# Nanobody changes against a Pseudomonas PilZ domain-containing protein

The target was a PilZ domain-containing protein from Pseudomonas, possibly one domain of it, and the binder was a 120-residue nanobody. All structures and binding outcomes here were predicted computationally, and none was measured.

Target sequence: MTDRARLNYLNDTLFGPIAKTIDCDVLITSITPDAFQVQVLSPVPDDLHKAHSLTIILSSGERLNGTVAHVRRLENADLEFQIDI

Starting design: QGQLVESGGGLVQPGGSLRLSCADAGDGSGFLFMAWYRQAPGKERELVARITDVGYIAYADFVKGRFTISRDNAKSTLYLQMNSLKPEDTAMYYCARSVRTSPTRIKDYWGQGTRVTVSA

Predicted starting complex, target first:
Amino acid sequence: MTDRARLNYLNDTLFGPIAKTIDCDVLITSITPDAFQVQVLSPVPDDLHKAHSLTIILSSGERLNGTVAHVRRLENADLEFQIDI
Amino acid sequence: QGQLVESGGGLVQPGGSLRLSCADAGDGSGFLFMAWYRQAPGKERELVARITDVGYIAYADFVKGRFTISRDNAKSTLYLQMNSLKPEDTAMYYCARSVRTSPTRIKDYWGQGTRVTVSA
């Protein structure tokens, strides 16, 4: 089931980390105590793939937060993130 | 295999309208989302519009209110109403269905596409 979520992400810049917030649709494909995997459905901001950290606030109010271990763009243009907690 | 069949493409003048249809002849399984994508020659495939299993709709920025995605549940058919067409809308238009195949796996199914040409 897809979920309408709020996503806070951090990108590094020459002037330090920059935080951004978007509303997006997500698919959580894995959750363990140490990590989660999430597919963020397009359209997404052009800079989202550069994020080093994500916080996802699900429609339930549950928060998932961690450091980006891996990101890839899928053929359908969605972004798949692996996040270490 | 994909059971998605697109139709409704064709040649239209700028400012014209087309209605694309995607017949979903699958086994009646649920979906996570359905979407329209397009690909112009020499360009990457890009999202046009998406509707999720819970009814949330998203459009690419270039749509700017000109297109409307909808689904007729009784006919299992996805539509894209395209108004105020521009030459830059010329592309092959594809229907896609995304489904969960296991707790950790998601698979996309694609139609063969229908061609839309917008020119004088």

Numbering is sequential along each chain. In the starting model, the binder's CDR2 loop lay against target Met1, Thr2, Arg4 and Asp25. CDR1 covered target Met1, Leu27 and Leu41, while CDR3 reached the target's Leu27–Thr29 strand and Asn76. From the framework, Tyr37 and Trp110 also met target Asn76, and Leu47 rested on target Ser42 and Pro43. Each step changed the baseline, the best binder so far.

## Step 1: Arg100

With proline in place of Arg100, predicted binding was far weaker. This CDR3 arginine had hydrogen-bonded to the backbone of target Ile28, and the variant could not be placed confidently. Proline cannot donate a hydrogen bond and restricts the backbone, either of which may have mattered.

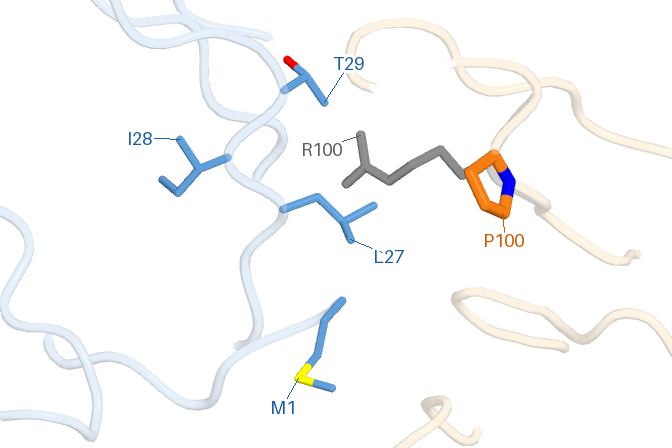
Proline (orange) in place of Arg100 (gray), with target Met1, Leu27, Ile28 and Thr29 (blue). Only one of the repeated predictions is pictured each time, with dashes for its possible hydrogen bonds; the text follows the consensus of the predictions, so the two can differ.

## Step 2: Thr52

Methionine in place of Thr52 was computed to be strongly unfavorable. The CDR2 threonine had fitted against target Thr2 and Asp25. No reliable complex emerged, perhaps because the longer side chain lacked room.

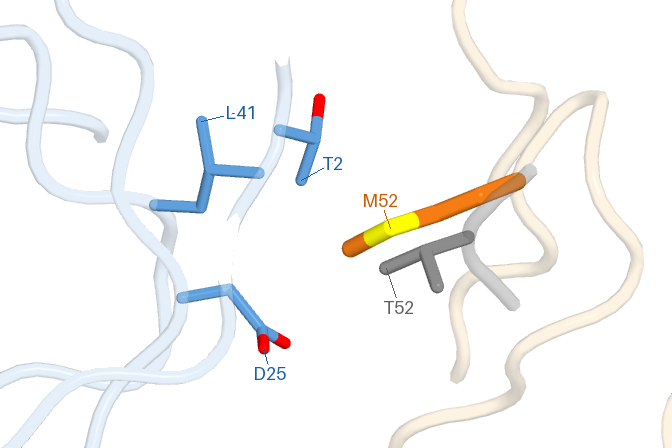
Methionine in place of Thr52, with target Thr2, Asp25 and Leu41.

## Step 3: Ile106

Glutamine in place of Ile106 had a large negative predicted effect. The CDR3 isoleucine had covered target Leu27 and Thr29, a patch probably less suited to a polar amide. The variant's placement was uncertain.

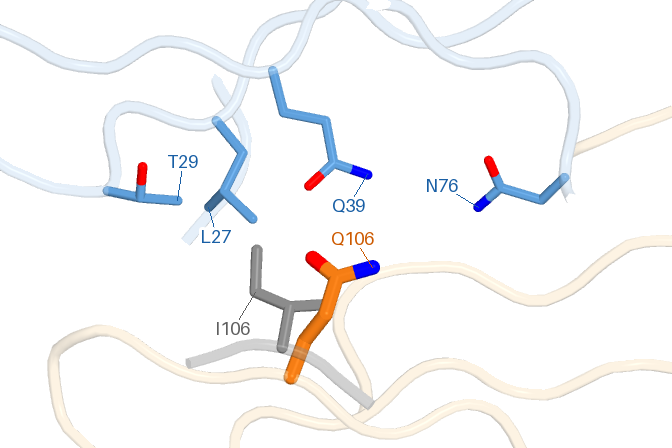
Glutamine in place of Ile106, with target Leu27, Thr29, Gln39 and Asn76.

## Step 4: Leu32 and Val54

Isoleucine in place of both Leu32 and Val54 weakened predicted binding. In CDR1, residue 32 kept target Leu27 but lost Met1. Binder residue 54 still touched that methionine, and binder Asp108 gained packing against target Asn76. The lost hydrophobic contact may explain the result, though neither change was isolated.

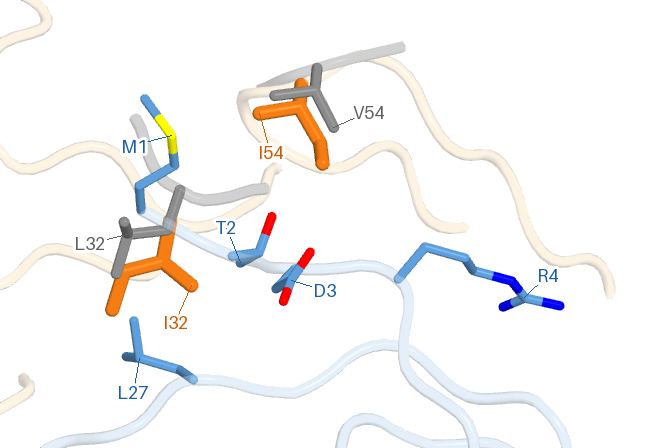
Isoleucines in place of Leu32 and Val54, with target Met1 through Arg4 and Leu27.

## Step 5: Asp53 and Val54

Glutamate in place of Asp53, with threonine in place of Val54, made predicted binding much weaker. In CDR2, Asp53 had hydrogen-bonded to the backbone and side chain of target Thr2, and Val54 had rested on target Met1. Without a dependable pose, the two effects could not be separated.

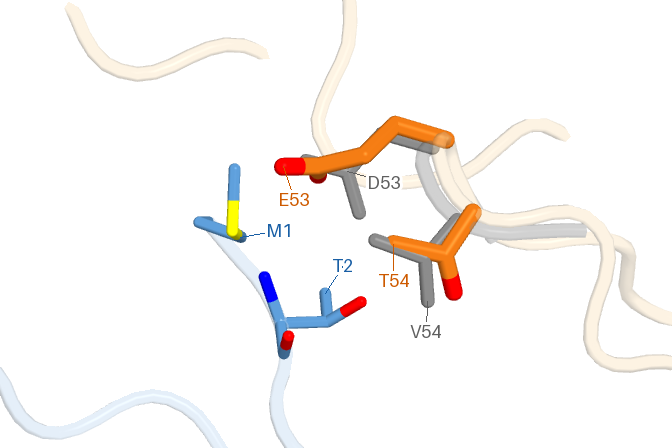
Glutamate and threonine in place of Asp53 and Val54, overlaid on the baseline pose with target Met1 and Thr2.

## Step 6: Thr52 and Tyr56

Glutamine in place of both Thr52 and Tyr56 was computed to be highly unfavorable. Tyr56 had hydrogen-bonded to target Arg4 and lain against it and Asp25. The new contacts could not be established, but lengthening residue 52 may again have crowded the interface.

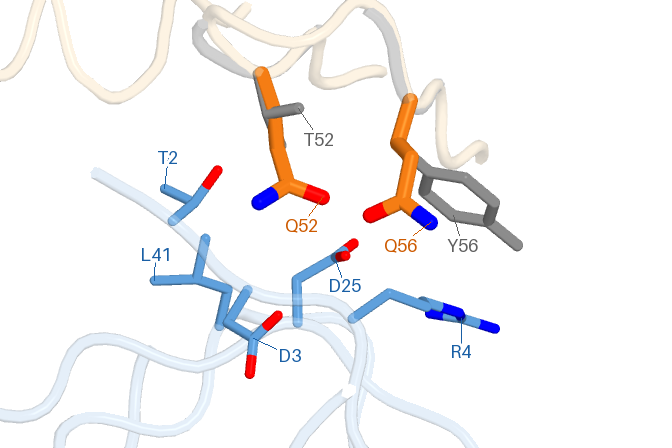
Glutamines in place of Thr52 and Tyr56, overlaid on the baseline pose with target Thr2, Arg4 and Asp25.

## Step 7: Arg50 and Asp108

For histidine in place of Arg50 and tyrosine in place of Asp108, the predicted effect was sharply negative. Arg50 had formed a salt bridge with target Asp25 and a hydrogen bond to the target's Ser42 backbone, while Asp108 had bonded to target Asn76. No convincing pose remained. Shorter, mostly neutral histidine probably could not keep the bridge, though tyrosine's bulk may also have hurt.

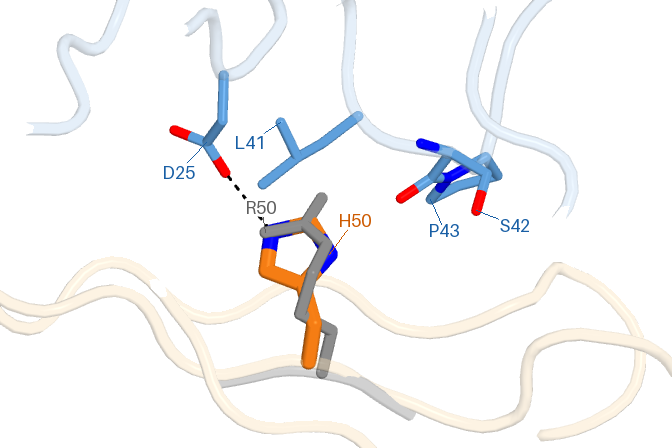
Histidine in place of Arg50, with target Asp25, Leu41, Ser42 and Pro43.

## Step 8: Val54

With threonine in place of Val54 alone, predicted binding was stronger, and this became the baseline. The residue traded packing on target Met1 for a faint contact with Thr2, and binder Asp108 settled against target Asn76. These small shifts did not clearly explain the gain, but the result implicated glutamate at binder position 53 in step 5.

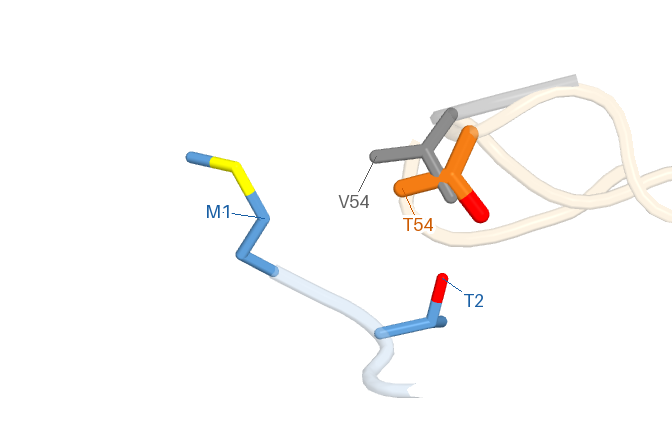
Threonine in place of Val54, with target Met1 and Thr2.

## Step 9: Thr104

Leucine in place of Thr104 was computed to be unfavorable. The CDR3 threonine had grazed target Thr29, and leucine only brushed Thr29 and Ser30, possibly leaving its hydrophobic surface exposed.

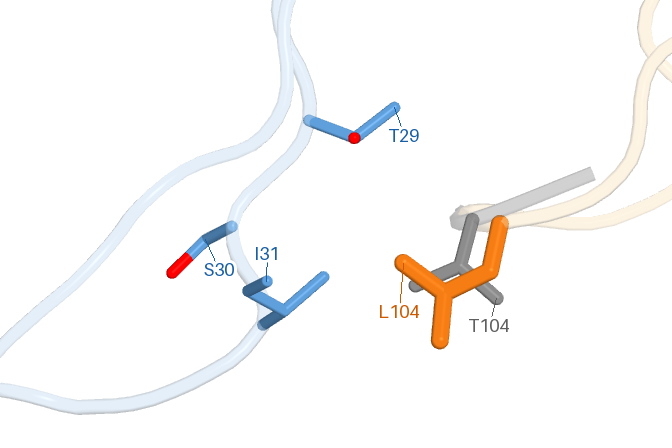
Leucine in place of Thr104, with target Thr29, Ser30 and Ile31.

## Step 10: Tyr56 and Thr101

Arginine in place of Tyr56 and isoleucine in place of Thr101 had a positive predicted effect, and both entered the baseline. Arg56 kept the packing against target Arg4, despite their like charges, and added a salt bridge to target Asp25, which binder Thr52 no longer packed against. Residue 101 made no consistent target contact in either form. The bridge was a plausible cause, but was not tested alone.

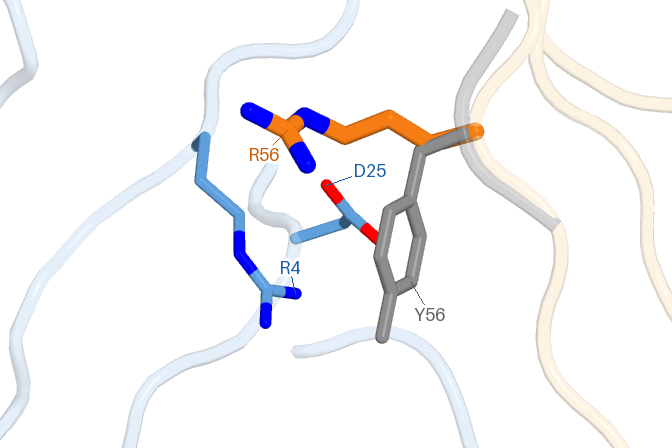
Arginine in place of Tyr56, with target Arg4 and Asp25.

## Step 11: Tyr59

Phenylalanine in place of Tyr59 left predicted binding about the same and was not kept. Both rings merely skimmed target Pro43, suggesting that this CDR2 hydroxyl contributed little.

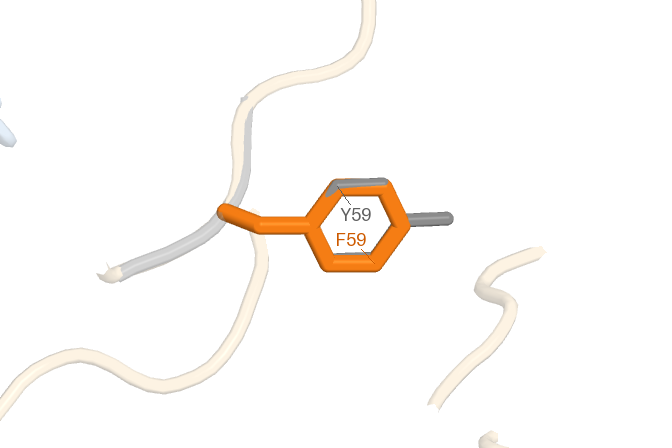
Phenylalanine in place of Tyr59, with no target residue near enough to draw.

## Step 12: Phe33 and Arg56

Lysine in place of Phe33, with asparagine in place of Arg56, was computed to be favorable, giving a new baseline. Lys33 preserved the packing on target Leu41 and added a salt bridge to target Asp78. Asn56 exchanged the bridge to target Asp25 for a hydrogen bond and removed a like charge beside target Arg4, although binder Arg50 now lay near that residue. Binder Thr52 regained target Asp25, and Thr54 hydrogen-bonded to target Thr2. Either change could have driven the gain.

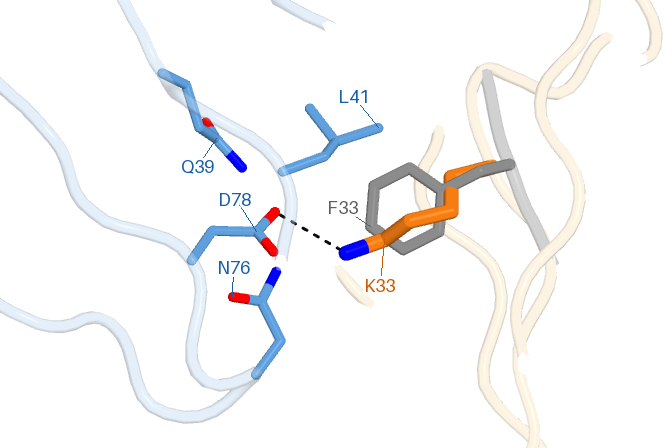
Lysine in place of Phe33, with target Gln39, Leu41, Asn76 and Asp78.

## Step 13: Lys33 and Ser98

Leucine in place of Lys33 and tyrosine in place of Ser98 gave far weaker predicted binding and no trustworthy pose. Leucine could not form a salt bridge with target Asp78, but neither could the earlier phenylalanine. Crowding may therefore have contributed, with a large ring replacing a serine that had only grazed target Asn76.

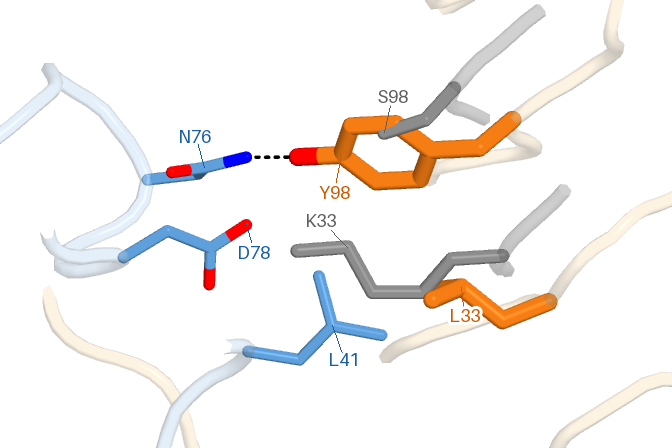
Leucine and tyrosine in place of Lys33 and Ser98, with target Leu41, Asn76 and Asp78.

## Step 14: Ile106 and Asp108

The predicted effect of glutamine in place of Ile106 and leucine in place of Asp108 was strongly negative, and the pose was unresolved. The glutamine had already been damaging alone, and leucine's side chain could not reproduce the hydrogen bond to target Asn76.

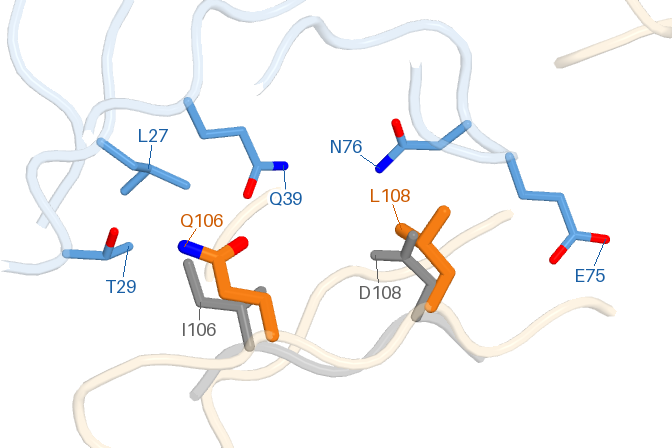
Glutamine and leucine in place of Ile106 and Asp108, overlaid on the baseline pose with target Leu27, Thr29 and Asn76.

## Step 15: Asn56 and Asp108

With serine in place of Asn56 and threonine in place of Asp108, predicted binding was weaker. They kept their hydrogen bonds to target Asp25 and Asn76, respectively, but lost the accompanying packing, suggesting a looser fit.

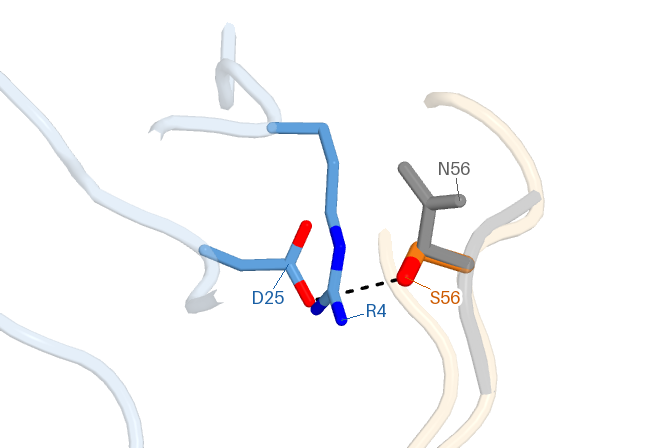
Serine in place of Asn56, with target Arg4 and Asp25.

## Step 16: Arg105

Serine in place of Arg105 was computed to be roughly neutral, so the baseline stood. Neither side chain at this CDR3 position engaged the target consistently.

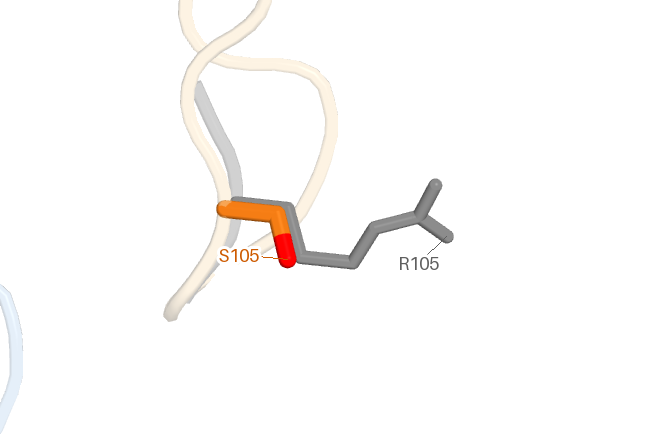
Serine in place of Arg105, with no target residue near enough to draw.

## Step 17: Asn56 and Pro103

Serine in place of Asn56 and glycine in place of Pro103 left predicted binding essentially unchanged, and neither was kept. Ser56 again bonded to target Asp25 without packing, residue 103 still brushed target Thr29, and binder Thr54 lost its bond to target Thr2. Unless glycine compensated, serine was tolerable, pointing to threonine at 108 as the liability in step 15.

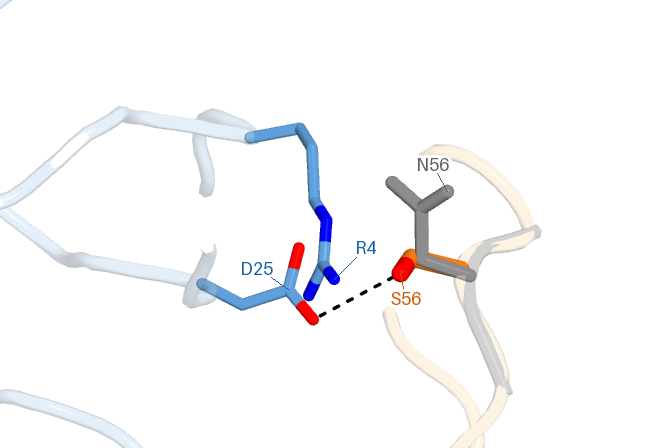
Serine in place of Asn56, shown beside target Arg4 and Asp25.

## The final design and what the target favored

The best design came from step 12 and differed from the start by Lys33, Thr54, Asn56 and Ile101. Its predicted binding was far stronger than the starting design's, and its interface was modelled with confidence.

Final design: QGQLVESGGGLVQPGGSLRLSCADAGDGSGFLKMAWYRQAPGKERELVARITDTGNIAYADFVKGRFTISRDNAKSTLYLQMNSLKPEDTAMYYCARSVRISPTRIKDYWGQGTRVTVSA

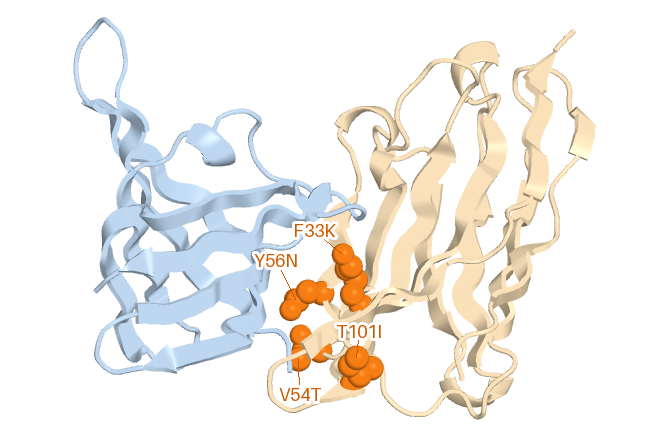
The final complex, with the target pale blue, the binder pale orange and the changed side chains as orange spheres.

The predictions favored a polar CDR2 facing target Thr2 and Asp25: arginine at 50 for a salt bridge, compact threonines at 52 and 54, aspartate at 53, and a hydrogen-bond donor such as asparagine at 56. Target Leu27 suited the binder's hydrophobic Leu32 and Ile106. Lysine at 33, introduced as part of a pair, could both cover target Leu41 and reach target Asp78. Binder Tyr37, Asp108 and Trp110 held target Asn76, though the two aromatics were never varied.

The predictions argued against proline at binder position 100, longer side chains at 52 or 53, glutamine at 106 and leucine at 104. Replacing Leu32, Arg50, Ser98 or Asp108 also looked risky, on the evidence of paired changes only, while the changes at peripheral positions 59, 103 and 105 made little apparent difference.